Designing a minibinder against a bacterial acetyltransferase

The target is ribosomal-protein-alanine N-acetyltransferase, a bacterial enzyme that acetylates the N-terminus of a ribosomal protein.

Target sequence: MNKTGTRTLETSRLILRRFTIEDADDMYNNWASDPEVTEFLTWSPHPNVDFTRQLLKDWISKYEDGAYFNWVIELKENGQAIGNISVVELNEKLEAAEIGYCMSKNYWGQGIMPEALKAVMDYLFDVVNLNRVAACHDANNPKSGRVMDKAGMKLEGTLRATGKNNKGILYDKVWHSMIKSDRC

Its site comprises a loop from Thr42 to Asn48, a helical face from Asp50 to Lys62, and strand residues including Ser86, Val87 and Val88. The binder has 69 residues and meets this site with its first two helices and the loop between them.

Starting binder, our initial lead: MESDEEIERRFREELREYADQMAGFHHPPSPQTYEAAYEYILSQAEDMSERERAILKRVAEELIEEAER

Predicted starting complex, target first:
Amino acid sequence: MNKTGTRTLETSRLILRRFTIEDADDMYNNWASDPEVTEFLTWSPHPNVDFTRQLLKDWISKYEDGAYFNWVIELKENGQAIGNISVVELNEKLEAAEIGYCMSKNYWGQGIMPEALKAVMDYLFDVVNLNRVAACHDANNPKSGRVMDKAGMKLEGTLRATGKNNKGILYDKVWHSMIKSDRC
Amino acid sequence: MESDEEIERRFREELREYADQMAGFHHPPSPQTYEAAYEYILSQAEDMSERERAILKRVAEELIEEAER
């Protein structure tokens, strides 16, 4: 695989780019402090924007690593940061990636996350040259599965009690994936 | 009044909790993530004593070293 790092990607509605420290206010206000956004995630809402700012300093420090893939989702219409999508685990031996994402609830149901996920998968397959891209969600959060379906991923199955949420409760992980041959 | 040992235990727990939260999807936290957690705790301190500040720094350095291994 080619360790090309986080490159700016563009879609019809979105700019997928590296975070900057100036994104802290949008990140905090639009999604990272919202308990509805974090409900099915492994991390809790951010307590204040200073927390978000320190988190972003850490994330930004990693962009020189060609194996680090983490995009803020900027909406072209208003220039706001509205979510993020990243490679949360990279298996270099298999040349495979697991994707994680979240977004402001104000933009759910508009096809935005499927649009972002498609662009990221195209980059990971065509530029990074991966063999497989996968994502999982809490079985109690079927909306995330529909995002994956709309992006062209195939349902693989459910692994019982393999996740633990930010309240310490075990949940079943539903896996979706795309492999290189699916794109032909 | 908290003992040094009680202060150390509290800061170790806080640093681990914040670093885990900042790592988000990217567990386990990196050394840089622990540095970010440390800076966050400092940024929220209104009345942290020099004694507490010294203990926090020592505990953060220990967690950073553990993460580097």

All structures and outcomes here are computed predictions, not measurements. Each step mutates the current lead and is judged against it.

We begin with Phe25Val, Ala36Met and Glu39Gln. The binder's loop residue Phe25 rests against target Leu41, Trp43, Val88 and Tyr101, while in helix 2 Ala36 meets target Gln54 and Glu39 grazes it. The variant is predicted to lose much of its affinity. No reliable pose emerges, so we cannot read new contacts or single out a cause.

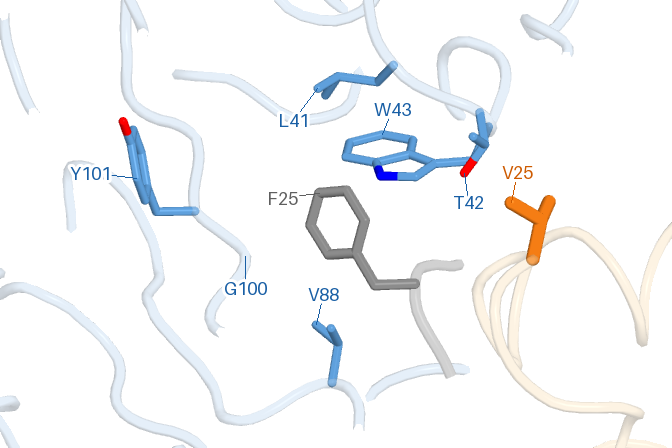
Phe25Val overlaid on the earlier pose near target Leu41, Trp43 and Val88, with the old side chain gray, the new orange and target residues blue. Dashes in these pictures mark polar contacts in a single prediction; a bond that most other predictions lack is treated as absent in the text.

Next come Met22Tyr and Tyr40His. Met22, in binder helix 1, lies on target Phe51 and Leu55; Tyr40, in helix 2, covers target Asn48, Asp50, Phe51 and Gln54 and hydrogen bonds to Asn48. Predicted affinity falls sharply relative to the current lead. The placement is uncertain, but either a bulkier residue at 22 or a smaller, more polar ring at 40 could spoil the packing around target Phe51.

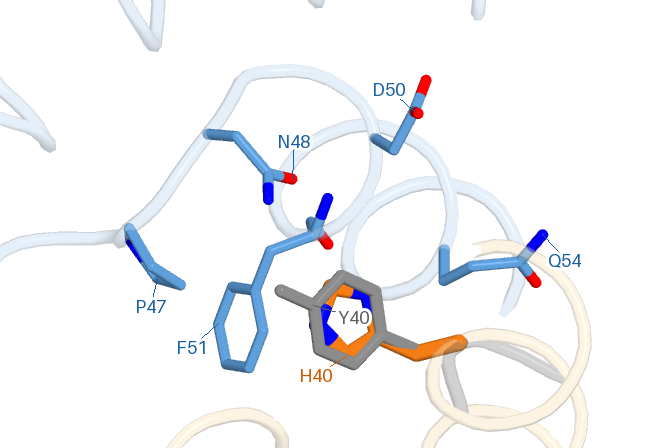
Tyr40His overlaid on the earlier pose beside target Asn48, Phe51 and Gln54.

Gly24Asp, Phe25Leu and Ser43Tyr replace the binder's loop phenylalanine and two marginal residues: Gly24 brushes target Thr42 and Trp43, and Ser43 brushes target Asp50. Modelled with the target, this is seemingly a far weaker binder, with no dependable pose. Losing glycine's flexibility might strain the loop, though the other mutations could equally be responsible.

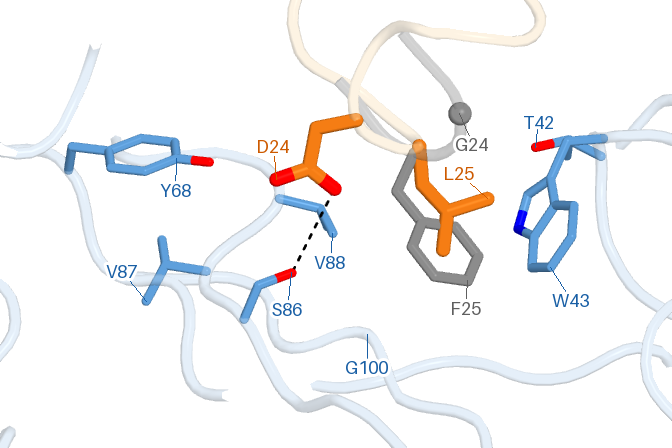
Phe25Leu and Gly24Asp near target Thr42, Trp43 and Val88.

Thr33Asn changes a helix 2 residue that hydrogen bonds to target Asp58 through both backbone and side chain. Predicted binding moves steeply downward, and the complex cannot be modelled with confidence. Asparagine can also donate hydrogen bonds, so the geometry of threonine's hydroxyl probably matters.

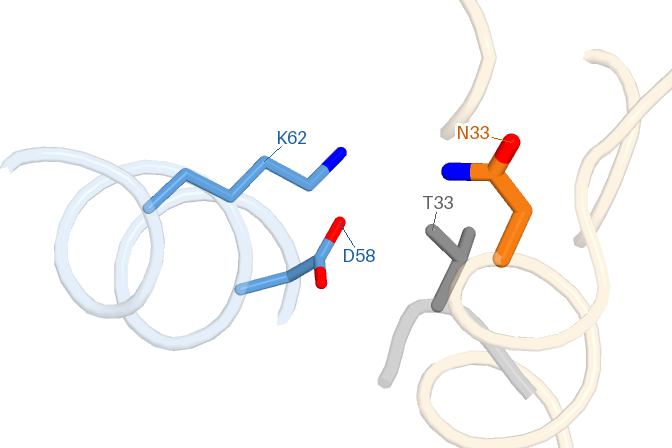
Thr33Asn beside target Asp58 and Lys62.

Now take Gln32Thr and Tyr40Phe, both in helix 2. Gln32 scarcely reaches target Asp58 and Ser61, and Tyr40 offers its hydroxyl to target Asn48. In the prediction, the variant far outperforms the current lead and replaces it. Thr32 hydrogen bonds to target Asp58 and Lys62, Phe40 keeps the ring's packing without the hydroxyl, and binder His26 gains a bond to the target's Val87 backbone. A short polar residue may secure the helix better, but the two mutations cannot be credited separately.

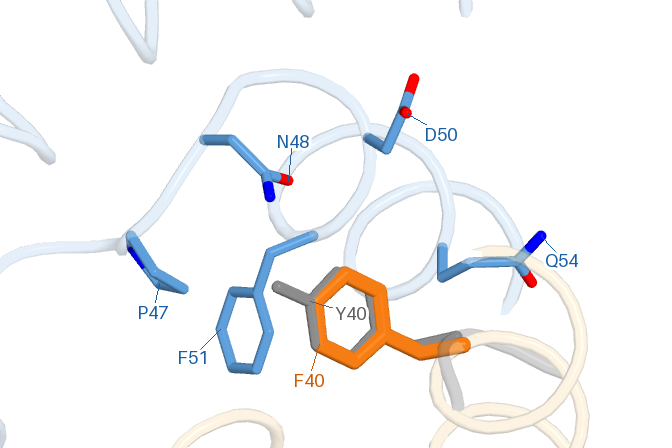
Tyr40Phe among target Asn48, Asp50, Phe51 and Gln54.

Phe25Tyr, Thr32Arg and Phe40Tyr alter the binder's loop ring near target Trp43 and Val88, its link to target Asp58 and Lys62, and its ring over target Phe51. The variant shows greatly reduced predicted binding. Tyr40 regains its bond to target Asn48, but Tyr25 only skims target Thr42 and Arg32 merely leans on target Ser61. The lost loop packing and polar links plausibly outweigh the restored bond.

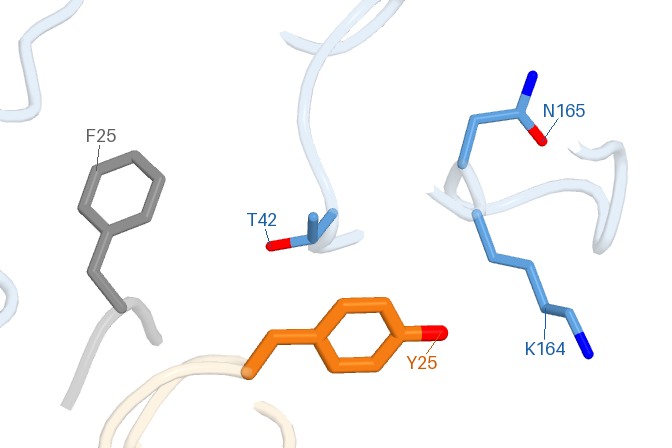
Phe25Tyr near target Thr42, Lys164 and Asn165, with the old binder overlaid on the new pose.

Consider His26Arg with Glu50Asp. The binder's loop residue His26 bonds to the target's Val87 backbone; Glu50, in binder helix 3, has no lasting contact. The variant is expected to keep about the same affinity, so the lead stays. Arg26 lies on target Val88 and forms a salt bridge with target Glu98, while position 50 remains uninvolved. Lost hydrogen bonds at binder positions 21, 22 and 26 may offset the bridge.

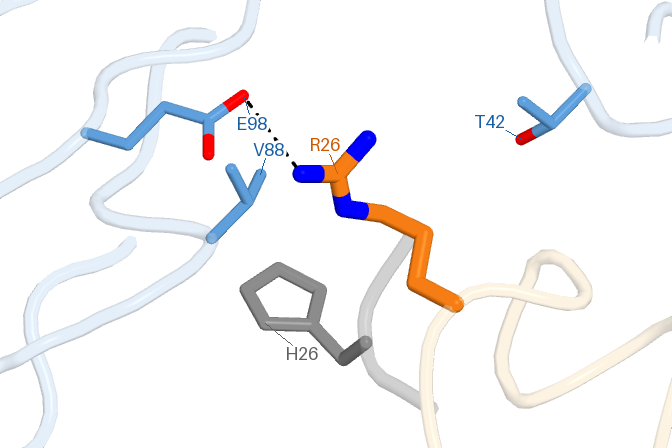
His26Arg near target Val88 and Glu98, with the old binder overlaid on the new pose.

The following step pairs His26Arg with Gln21Asn. Gln21, in binder helix 1, touches target Phe51 and bonds to the backbone of target Ser44 and Pro45. Predicted affinity is roughly maintained, and the lead is unchanged. Asn21 keeps the Ser44 bond and Phe51 contact, and Arg26 takes over the bond to target Val87, so both seem adequate substitutes here.

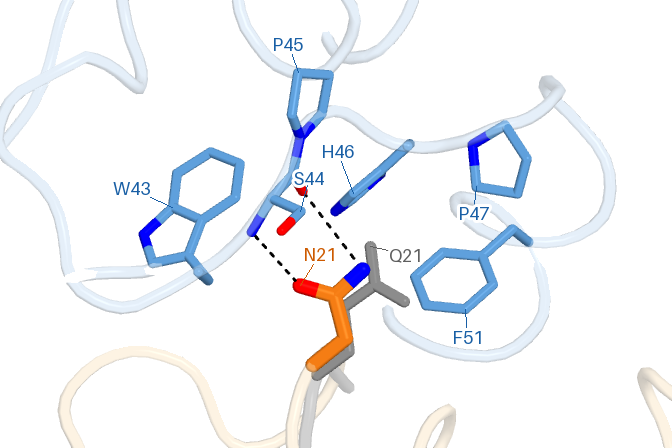
Gln21Asn beside target Ser44, Pro45 and Phe51.

His26Arg alone again replaces the histidine bonded to target Val87. In the modelled complex it appears about as strong a binder, and it is not retained. Arginine trades that bond for Val88 packing and the Glu98 salt bridge on the target. An exposed ion pair often adds little, because both charges must give up water.

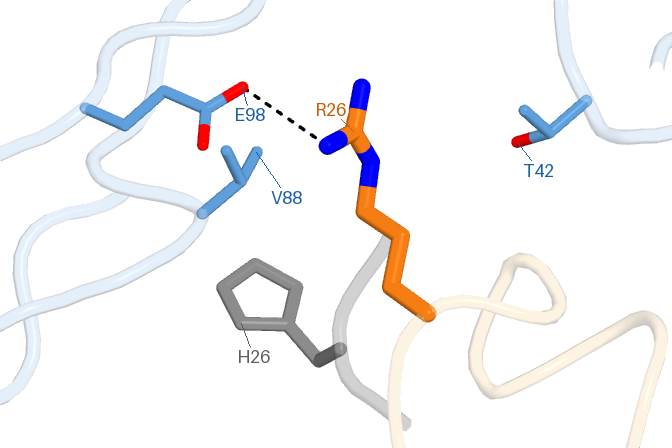
His26Arg near target Thr42, Val88 and Glu98, with the old binder overlaid on the new pose.

We turn to Ser30Lys, Thr33Glu and Ala36Met. The binder's loop residue Ser30 bonds to target Lys62, Thr33 bonds to target Asp58, and Ala36 touches target Gln54. The predicted direction of binding is downward. Met36 reaches target Leu55 and Asp58, but Lys30 and Glu33 hold no stable contact. Each brings a charge matching that of its former partner, so repulsion is a reasonable suspect.

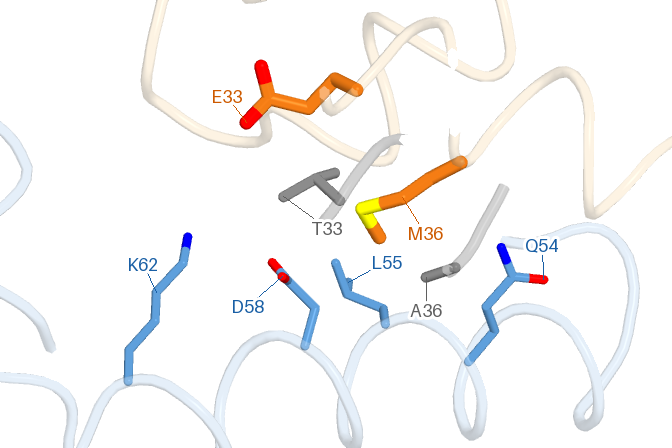
Ala36Met and Thr33Glu along target Gln54, Leu55, Asp58 and Lys62.

Tyr18Phe, Phe25Asp and His26Arg come together. Tyr18, in binder helix 1, rests on target Phe51; Phe25 fills the space by target Trp43, Val88 and Tyr101; His26 bonds to target Val87. This variant outperforms the current lead in predicted binding, and all three mutations carry forward. Phe18 still meets target Phe51, Asp25 hydrogen bonds to target Thr42, and Arg26 bonds to target Ser86, with both loop residues touching target Val88. Polar contacts can apparently stand in for the buried ring, though no single mutation can claim the gain.

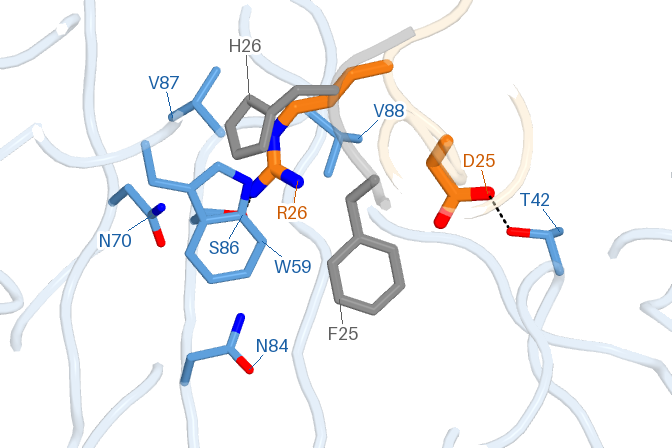
Phe25Asp and His26Arg near target Thr42, Ser86 and Val88.

Gln21Asn now returns alone, replacing a glutamine that touches target Phe51 and bonds to the target's Ser44 backbone. The variant shows improved predicted binding and becomes the current lead. Asn21 preserves both contacts and also nestles against target Trp43 and Ser44. The shorter amide seems to fit more closely. Since it brought no evident gain earlier, its benefit may depend on the altered residues at binder positions 18 and 25.

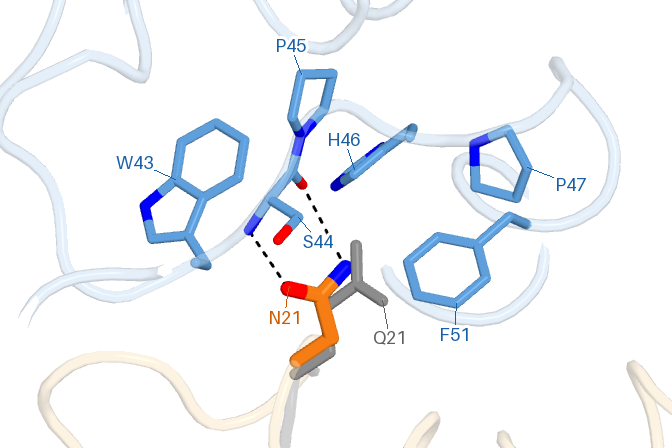
Gln21Asn against target Trp43, Ser44 and Phe51.

Gln44Asp changes a binder helix 2 residue that hydrogen bonds to target Asn48 and Asp50. The variant is predicted to lose affinity. Only the Asn48 bond survives, probably because aspartate is shorter, cannot donate a hydrogen bond to target Asp50, and shares its charge.

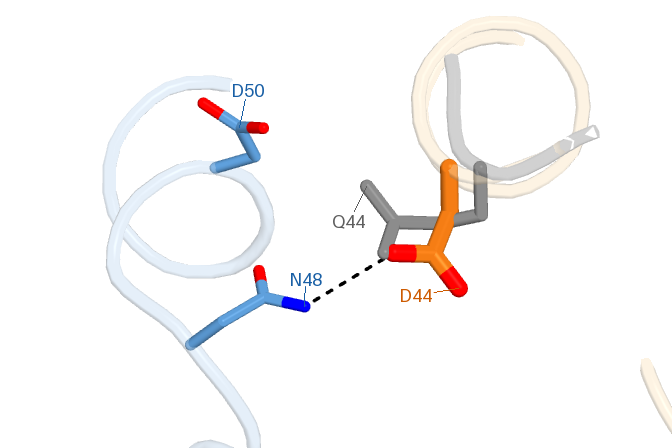
Gln44Asp beside target Asn48 and Asp50.

With Phe18Gln and Arg26Asn, we replace the binder's ring on target Phe51 and its arginine at target Ser86 and Val88. Against the current lead, computed affinity drops steeply. Gln18 hardly meets Phe51, Asn26 hardly meets Val88, and binder Asn21 loses target Trp43. Lost aromatic packing and lost reach may both contribute.

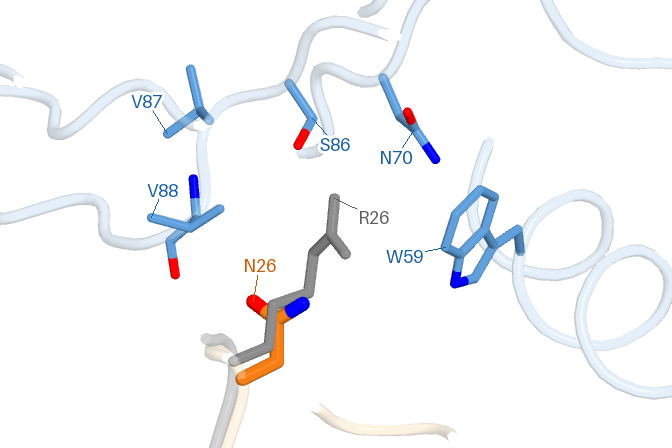
Arg26Asn near target Trp59, Ser86 and Val88.

Arg26Asp changes only the residue that bonds to target Ser86 and lies on Val88. The modelled variant looks like a much weaker binder. Asp26 loses the bond and makes only glancing contact with Val88. Like asparagine, it is probably too short, and its charge may be unwelcome near target Glu98.

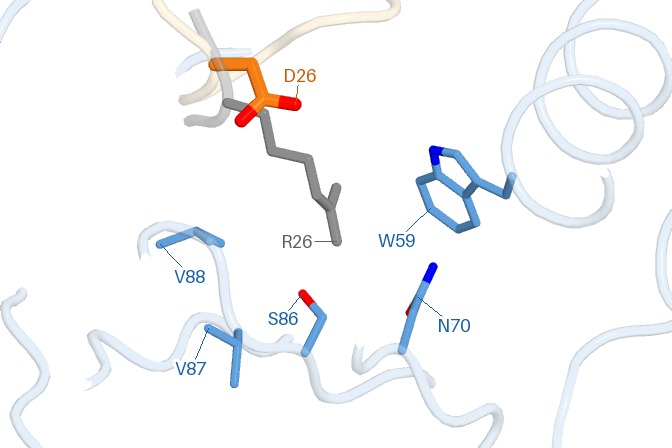
Arg26Asp near target Asn70, Ser86 and Val88.

Phe18Tyr, Asn21Gln and Asp25Glu slightly enlarge the binder residues that meet target Phe51, Trp43 and Thr42, respectively. Predicted binding heads downward. Tyr18 retains its contact, while Gln21 gains a bond to the target's Pro45 backbone but leaves Trp43. Glu25 loses the Thr42 hydrogen bonds and approaches target Glu98. Charge repulsion may add to the cost of undoing Gln21Asn.

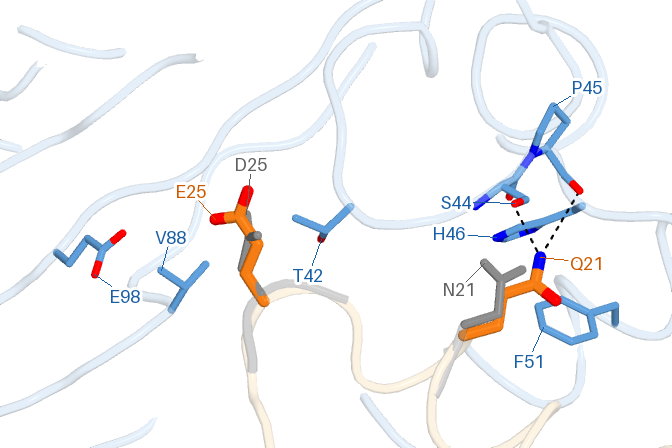
Asn21Gln and Asp25Glu near target Thr42, Ser44, Pro45 and Glu98.

Asn21Ile replaces the binder amide that fits against target Trp43 and Phe51 and bonds to the Ser44 backbone. By prediction, the variant underperforms the current lead. Ile21 still touches target Ser44 and Phe51, but the hydrogen bond and Trp43 contact disappear. Nonpolar bulk seems a poor match for an exposed backbone group.

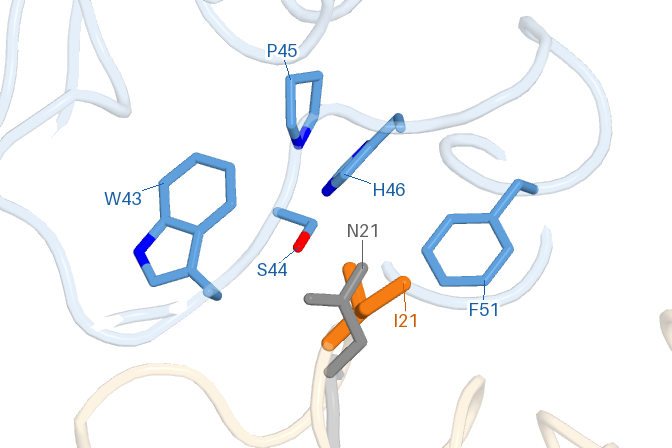
Asn21Ile beside target Trp43, Ser44 and Phe51.

The best design overall carries Tyr18Phe, Gln21Asn, Phe25Asp, His26Arg, Gln32Thr and Tyr40Phe. It is predicted to bind far better than the start, with a confidently modelled interface.

Final binder: MESDEEIERRFREELREFADNMAGDRHPPSPTTYEAAYEFILSQAEDMSERERAILKRVAEELIEEAER

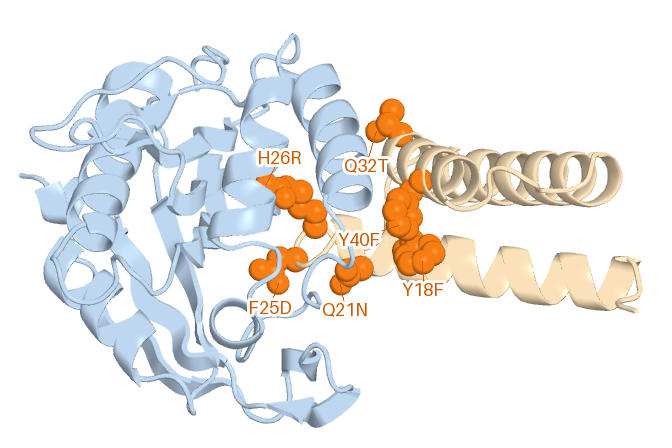
The whole final complex, with the target pale blue, the binder pale orange and side chains that differ from the start as orange spheres.

What, then, does this target want? The predictions favor nonpolar packing around its Phe51, supplied by binder Phe18, Met22 and Phe40, with precisely sized polar residues nearby. The target's loop suits short hydrogen-bonding side chains: binder Asn21 at the Ser44 backbone and Asp25 at Thr42. Binder position 26 needs to reach the target's Ser86 to Val88 strand, as arginine and histidine do. Along helix 2, the predictions favor threonines at 32 and 33 facing target Asp58, and a neutral glutamine at 44 spanning target Asn48 and Asp50.

The clearest things to avoid, each tested alone, are asparagine at binder position 33, isoleucine at 21, and aspartate at 26 or 44. More tentatively, the predictions discourage giving up the aromatic ring at 18, or placing acidic side chains close to the target's Asp58 and Glu98.